# Engineering a nanobody against a clostridial ABC transporter-related protein

The target was an ABC transporter-related protein from Clostridia, possibly a single domain of it.

Target sequence: MIEVVNVKKSFENRELFECKNLTFEKRGLYIVKGPNGCGKTTFLKMLFGKDKEYSGRIHNLFKKNIMLPQQPYFFKGSVEYNLALALSHERLKSAQEVLKMFGVPIKANINQLSAGQRQLVSFLRAFCIPSDVLFLDEPDSFLDKDVKEFVYKLIEDEAQKRCIIVVTHHQGAALKGNVIRFENGQIIKEGELYK

Starting nanobody, numbered sequentially: EVQLVESGGGVVQPGGSLRLSCAASGFALSNSFNYWYRQAAGIERELIASITTSGKTYYVDSVKGRFTISRDNSENTMYLQMNSLRAEDTGLYYCTALMAGGRDDPGLIKAYWGQGTLVTVSS

This is the structural model for those sequences.
């Protein structure tokens, strides 16, 4: 699990947000919502352990952490090459089946893909690696509606097996889980406001 | 035990129709992403149609307007209605399901395949 205790994040003498008490359980879906520029990506990096510049304490007890960043990196080469660097044989074959289903050419150079196709490749690369917690920064960006539906179904099913923390802007009705909201510089879990 | 069993294949003349069935057991089709593949002799399997959990459908251009995929969640069965059949539609037809893997395998996506049902369009 992850425990957040009296965390304050500031940038250039301006407090960006505060989180007094928040727990992410061993399994479940957590959906981080708030306006652009409120610090959602920064908060995700803090939970992951990549950003350590804050006051208070974050105790991330998960052994294996995987993140889909907002701007994923690709190596020069094919779609298949990029996936094979990250995935075991069985998981590579599974990811390739999904890509074929959505018409993504697995032997094409990554540069030849649309933004939505690259997003699906990056999502599968992160999703298919076994981990205890999966951090997803806007996994639905650039995806068309039927690809989004597939990605959301995978996320919801997977949340029964591990902790998944998703940052999203506008898709509250499409994902069902524990909502974490940025409100007036405070990070609050919905349904626990006065506990 | 997870199983997918296709049926309804056979020999038909050009312009004819067939309805393929895919009966699932050991899991609910509604919890998976479902699709049909076909394989002509000596070539790789090709995706021809898919149906999402919400019932949205996708078809490759070569079958669009002629084939219809559907799913009956109460009978745990998927269908492929094939009309205006052509010689090039001859092949082995497989139903498949994609779903998240079991509770002990985080991040695994499983694909289940039937044994296939043969469709022969003879001229």
């Amino acid at each position: 699990m992850i425990e957040v205790v009296n965390v304050k994040k500031s940038f250039e003498n301006r407090e960006l947000f505060e989180c007094k008490n928040l727990t992410f359980e061993k399994r479940g879906l957590y959906i981080v919502k708030g306006p652009n520029g409120c610090g959602k990506t920064t908060f995700l990096k803090m939970l992951f352990g990549k950003d350590k510049e804050y006051s208070g304490r974050i105790h991330n007890l998960f052994k294996k952490n995987i993140m889909l960043p907002q701007q994923p990196y690709f190596f020069k080469g094919s779609v298949e090459y990029n996936l094979a660097l990250a995935l075991s044989h069985e998981r590579l074959k599974s990811a390739q089946e999904v890509l074929k289903m959505f018409g993504v050419p697995i032997k094409a150079n990554i540069n030849q893909l649309s933004a939505g196709q690259r997003q699906l490749v990056s999502f599968l690369r992160a999703f298919c690696i076994p981990s205890d917690v999966l951090f997803l920064d806007e996994p639905d960006s650039f995806l068309d509606k039927d690809v989004k539906e597939f990605v959301y179904k995978l996320i919801e099913d997977e949340a029964q097996k591990r902790c998944i923390i998703v940052v999203t802007h506008h898709q509250g009705a499409a994902l069902k889980g524990n909502v974490i909201r940025f409100e007036n510089g405070q990070i609050i879990k919905e349904g626990e406001l006065y506990k | 035990e997870v199983q997918l069993v296709e049926s309804g294949g056979g020999v038909v003349q050009p312009g004819g129709s067939l309805r393929l069935s895919c009966a699932a057991s050991g899991f609910a089709l509604s919890n998976s992403f479902n699709y049909w593949y076909r394989q002509a002799a000596g070539i790789e399997r090709e995706l021809i149609a898919s149906i999402t959990t919400s019932g949205k459908t996708y078809y490759v251009d070569s079958v669009k307007g002629r084939f219809t995929i559907s799913r009956d969640n109460s009978e745990n069965t998927m269908y492929l209605q094939m009309n205006s059949l052509r010689a090039e539609d001859t092949g082995l037809y497989y139903c498949t399901a994609l779903m998240a893997g079991g509770r002990d395998d985080p991040g695994l996506i499983k694909a289940y395949w039937g044994q296939g049902t043969l469709v022969t369009v003879s001229s």

All structures and shifts in binding described here were predicted by computation, not measured.

## 1. Mutant K56R/Y58K

In the binder's CDR2, Lys56 had no steady partner and Tyr58 grazed target Met101. With K56R/Y58K, predicted association was favored over the starting design, making this mutant the current lead. Arg56 formed salt bridges with target Asp146 and Glu149, and Lys58 with Asp146. Matching this acidic patch probably outweighed repulsion from target Lys145.

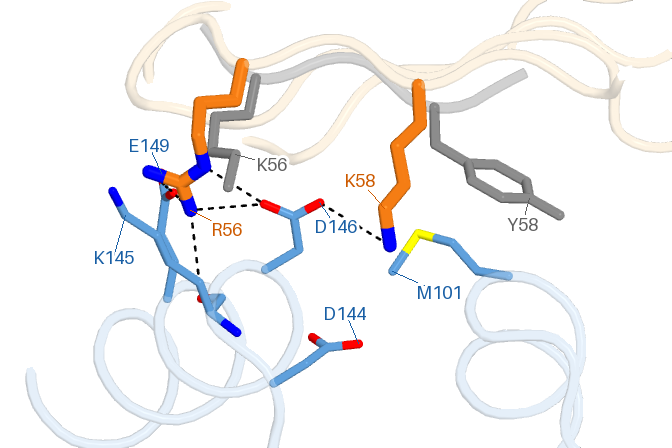
K56R/Y58K near target Lys145, Asp146 and Glu149, with old side chains gray, new ones orange and target residues blue. Dashes in these pictures mark polar contacts in a single prediction; the description keeps to bonds found in a majority of the models.

## 2. Mutant A100S/K110Y

In CDR3, Ala100 brushed target Leu154, Asp157 and Lys161, while binder Lys110 grazed target Glu90. Under A100S/K110Y, predicted affinity hardly moved, and the lead stayed. Serine hydrogen-bonded to Lys161 and tyrosine to Glu90, perhaps merely replacing bonds to water.

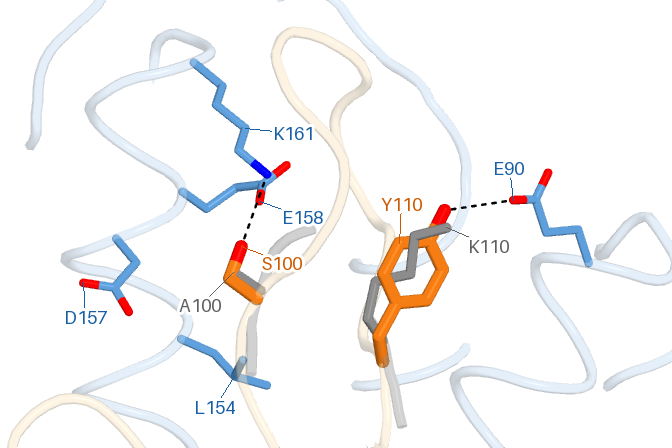
A100S/K110Y near target Glu90 and Lys161.

## 3. Mutant F33L/I109V

Binder Phe33 lay against target Glu149, Phe150 and Lys153, and binder Ile109 against target Val98, Phe127, Cys128 and Leu154. Predicted affinity for F33L/I109V was compromised. Leucine retained only Phe150, and valine lost Cys128, suggesting that smaller side chains underfilled these sites.

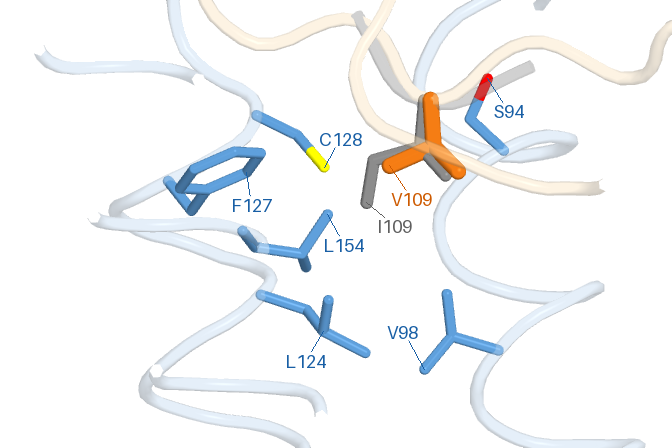
I109V among target Val98, Phe127, Cys128 and Leu154.

## 4. Mutant R103K/G107A

Binder Arg103 sat near target Arg27, and the binder's Gly107 backbone hydrogen-bonded to target Arg91 and Glu158. Mutant R103K/G107A was modelled as a weaker binder than the current lead. Both new residues made only glancing contact, and the glycine's bonds disappeared, possibly because an added methyl group displaced the loop.

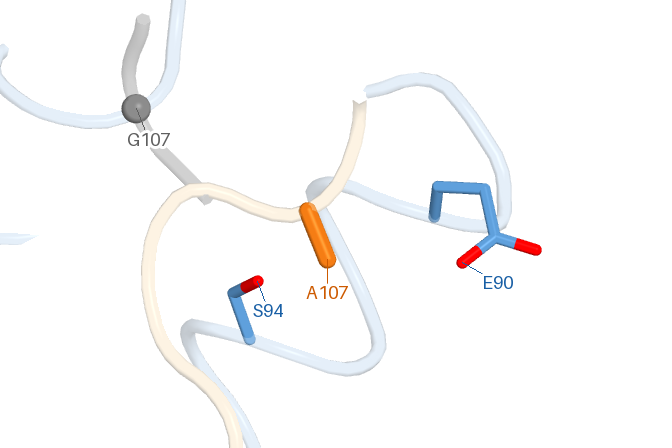
G107A near target Glu90 and Ser94, with the old binder superimposed on the new pose.

## 5. Mutant Y35I/L108D

Tyr35 in CDR1 rested on target Met101, and Leu108 in CDR3 on target Glu90 and Arg91. For the binder carrying Y35I/L108D, predicted association was favored, and it became the current lead. Isoleucine kept Met101, aspartate made only light contacts, and binder Phe33 gained target Met101 and Phe102. Less bulk at position 35 may have let Phe33 settle, although either change could have been responsible.

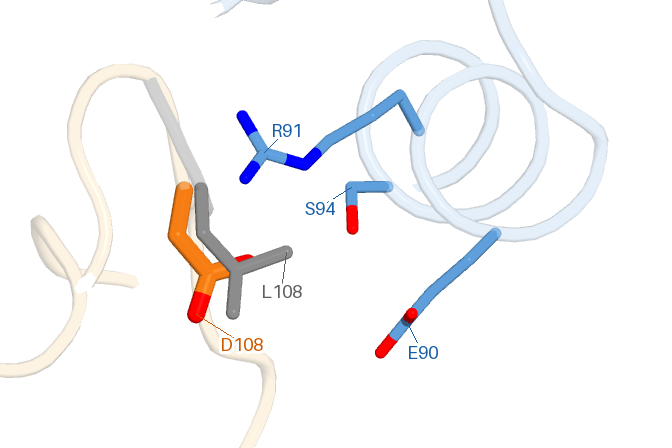
L108D near target Glu90, Arg91 and Ser94.

## 6. Mutant D105E/P106L

Binder Asp105 formed a salt bridge with target Arg91, and binder Pro106 touched target Arg162. Under D105E/P106L, computed affinity fell below the current lead's. Leucine added target Pro130 and Lys161, but the salt bridge vanished, a loss that may have outweighed the extra packing.

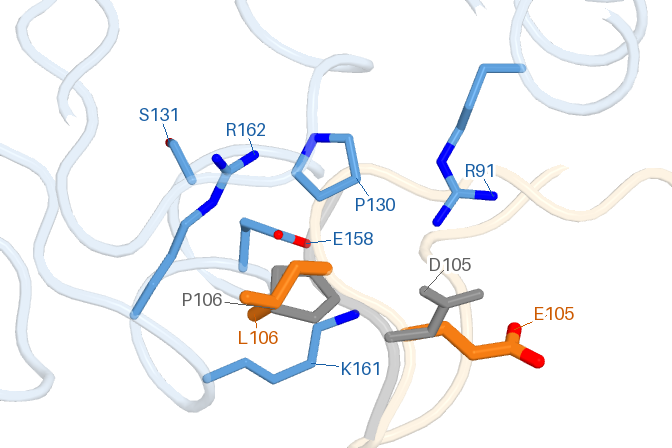
D105E/P106L near target Arg91, Pro130, Lys161 and Arg162.

## 7. Mutant R56K/A100S

Binder Arg56 bridged target Asp146 and Glu149, while binder Ala100 touched target Asp157. Predicted affinity for R56K/A100S was reduced. Serine again bonded to target Lys161, but the shorter lysine lost both salt bridges. Because A100S had appeared in a neutral mutant, R56K was the likelier cause.

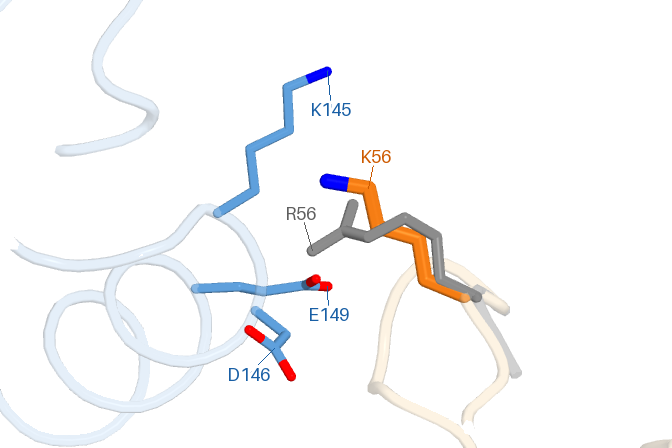
R56K near target Lys145, Asp146 and Glu149.

## 8. Mutant T53N/R56N

Binder Thr53 hydrogen-bonded to target Glu149, also a partner of binder Arg56. Mutant T53N/R56N behaved as a compromised binder in the predictions. Asn53 touched Glu149 without bonding, and neutral Asn56 formed no salt bridges, probably loosening CDR2's hold on the acidic patch.

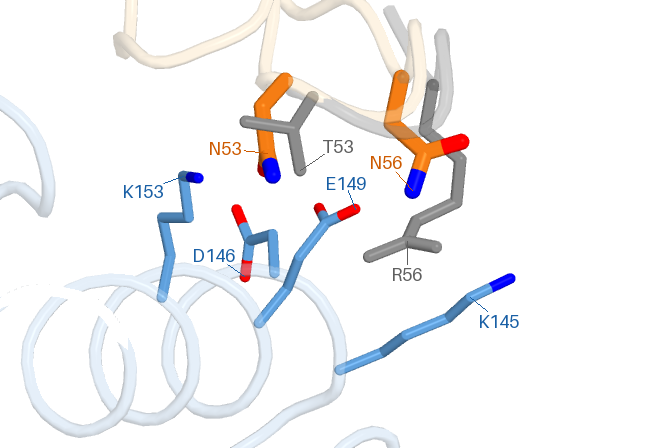
T53N/R56N near target Asp146, Glu149 and Lys153.

## 9. Mutant T52H/D108Y

Binder Thr52 touched target Asp146 and hydrogen-bonded to Glu149, while binder Asp108 skimmed the surface around target Arg91. With T52H/D108Y, predicted association was strongly disfavored relative to the current lead. Histidine bonded to the Asp146 backbone and tyrosine to target Glu90, but binder positions 52 and 53 lost their bonds to Glu149. The histidine ring may have crowded that network.

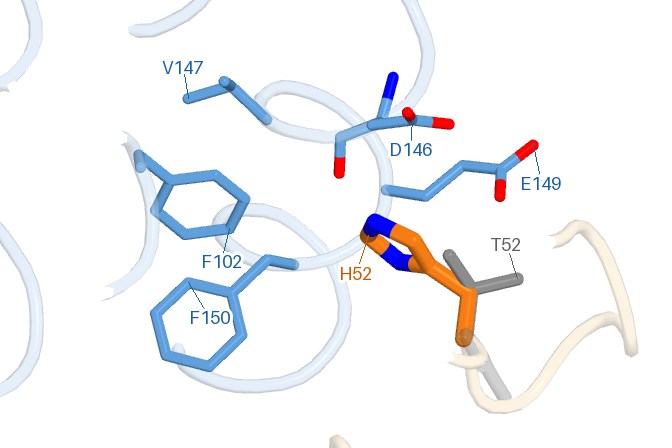
T52H near target Asp146, Glu149 and Phe150.

## 10. Mutant R103N/P106D

Binder Arg103 grazed target Lys161, and binder Pro106 leaned on target Arg162. Under R103N/P106D, predicted affinity dropped sharply. Asparagine remained peripheral, while aspartate added contact with target Pro130 but approached target Glu158. Repulsion between the two carboxylates was a plausible cause.

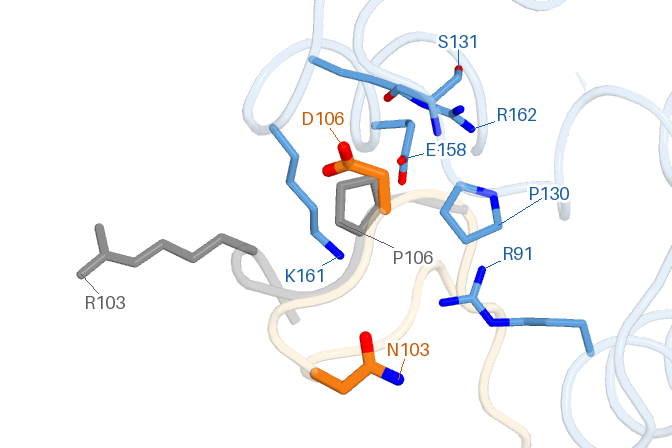
R103N/P106D near target Pro130, Glu158 and Lys161.

## 11. Mutant S54F/D105E

Binder Ser54 hydrogen-bonded to target Glu149, and binder Asp105 paired with target Arg91. Computed affinity for S54F/D105E was severely compromised. This time glutamate preserved the salt bridge, but binder positions 53 and 54 lost their bonds to Glu149. That implicated phenylalanine, which is bulky and lacks serine's hydroxyl.

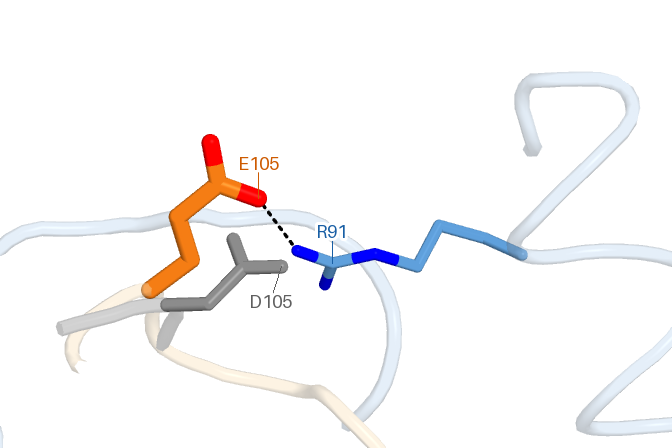
D105E beside target Arg91.

## 12. Mutant D105N/I109V

Binder Asp105 paired with target Arg91, and binder Ile109 occupied the hydrophobic site containing target Cys128. Mutant D105N/I109V was predicted to be a poorer binder than the current lead. Asparagine gave up the salt bridge and valine again fell short of Cys128; either loss could have mattered.

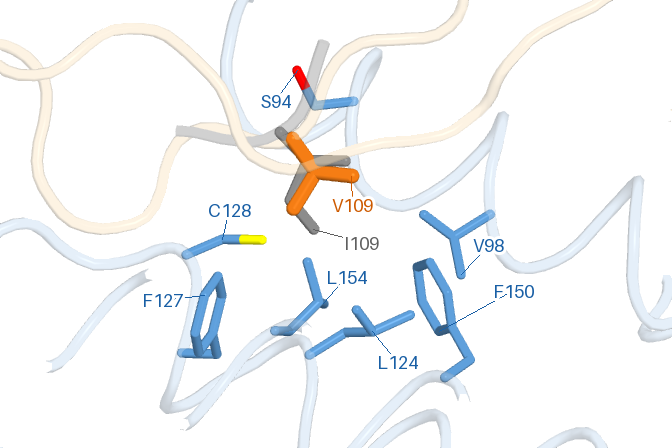
I109V near target Val98, Phe127, Cys128 and Leu154.

## 13. Mutant I35G/P106I

Binder Ile35 contacted target Met101, and binder Pro106 contacted target Arg162. For the binder carrying I35G/P106I, predicted association was favored, and it became the current lead. Glycine scarcely reached Met101, Ile106 added target Pro130 and Lys161, and binder Lys58 gained a salt bridge to target Asp144. Broader packing may have helped, but Leu106 had made the same contacts in mutant 6, so packing alone did not settle the cause.

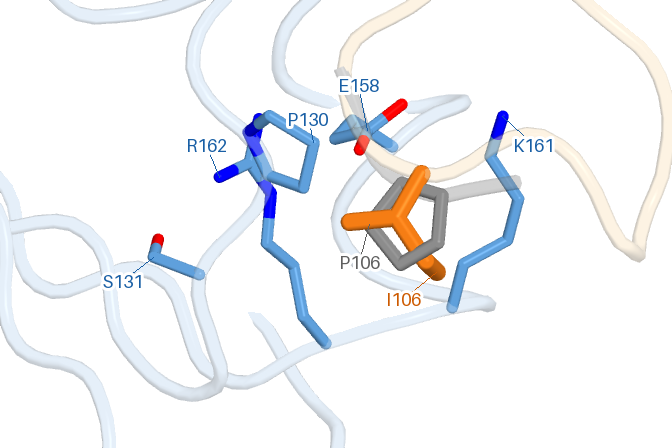
P106I near target Pro130, Lys161 and Arg162.

## 14. Mutant L98I/D105G

Binder Leu98 lay against target Glu97, Val98, Met101 and Phe150, while binder Asp105 now bonded through its backbone to target Lys161. Under L98I/D105G, predicted affinity was essentially unchanged, and the lead stayed. These contacts all survived, presumably because isoleucine offered similar bulk and the backbone bond needed no side chain.

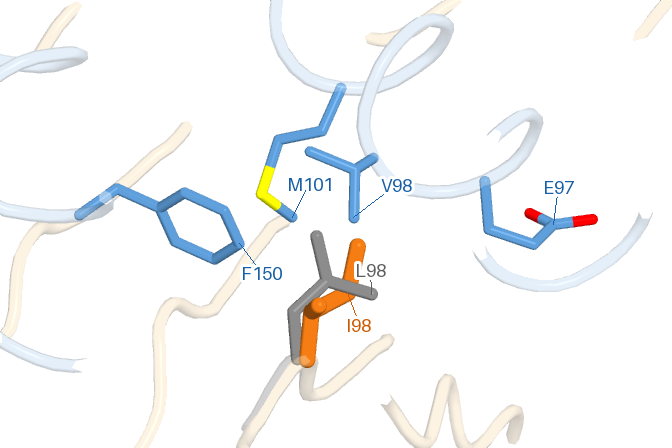
L98I among target Glu97, Val98, Met101 and Phe150.

## 15. Mutant R103W/D108W

Binder Arg103 brushed target Lys161, while binder Asp108 now had a salt bridge to target Arg91 and a hydrogen bond to target Ser94. Predicted affinity for R103W/D108W was compromised. Trp103 made only faint contact, and Trp108 traded both polar bonds for packing, apparently a poor exchange on this charged surface.

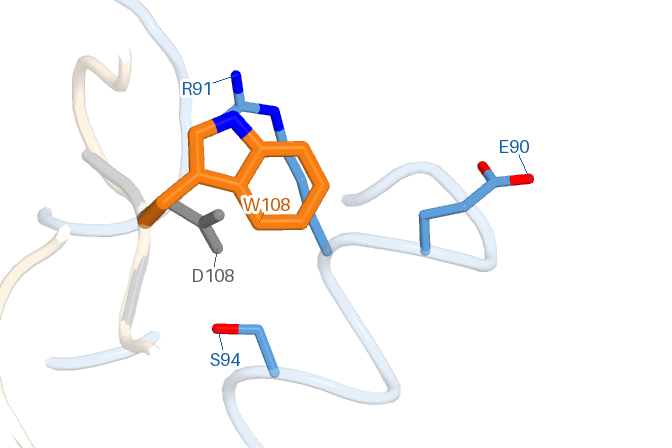
D108W near target Glu90, Arg91 and Ser94.

## 16. Mutant R56K/K58Y

Binder Arg56 paired with target Asp146, and binder Lys58 with target Asp144 and Asp146. Mutant R56K/K58Y was modelled as a far weaker binder than the current lead. Lys56 bridged to target Glu149, but Tyr58 merely rested against target Lys145 and Asp146. Losing the bridges to both aspartates probably explained the decline, mirroring mutant 1.

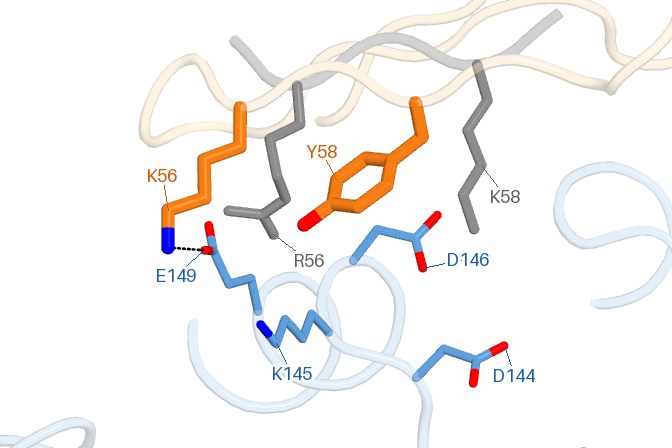
R56K/K58Y near target Asp144, Asp146 and Glu149.

## What this target wants from a binder

Mutant 13 was best overall, carrying Y35G/K56R/Y58K/P106I/L108D, and was predicted to bind far better than the starting nanobody.

Final sequence: EVQLVESGGGVVQPGGSLRLSCAASGFALSNSFNGWYRQAAGIERELIASITTSGRTKYVDSVKGRFTISRDNSENTMYLQMNSLRAEDTGLYYCTALMAGGRDDIGDIKAYWGQGTLVTVSS

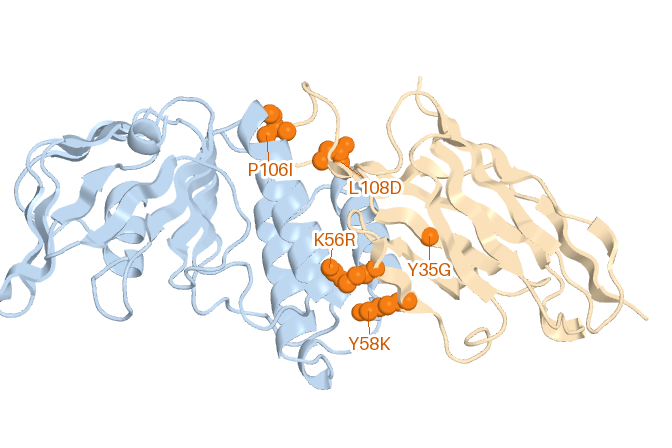
The final complex, with the target pale blue, the binder pale orange and side chains differing from the start as orange spheres.

In CDR2, the predictions favored positive Arg56 and Lys58 facing the target's acidic patch of Asp144, Asp146 and Glu149, with the small hydroxyl residues Thr52, Thr53 and Ser54 bonding to Glu149. They also favored substantial hydrophobic side chains at binder positions 33, 98 and 109, covering the helical surface around target Val98, Phe127 and Phe150. Elsewhere in CDR3, the preferred combination was nonpolar Ile106, backbone-bonding Gly107 and compact, acidic Asp108 near target Arg91. Binder position 35 tolerated smaller residues.

The predictions disfavored mutants with rings at binder positions 52, 54 or 108, smaller residues at 33, 56 or 109, alanine at 107, or negative charge at 106. Because the changes came in pairs, each of these single-position preferences remained an inference.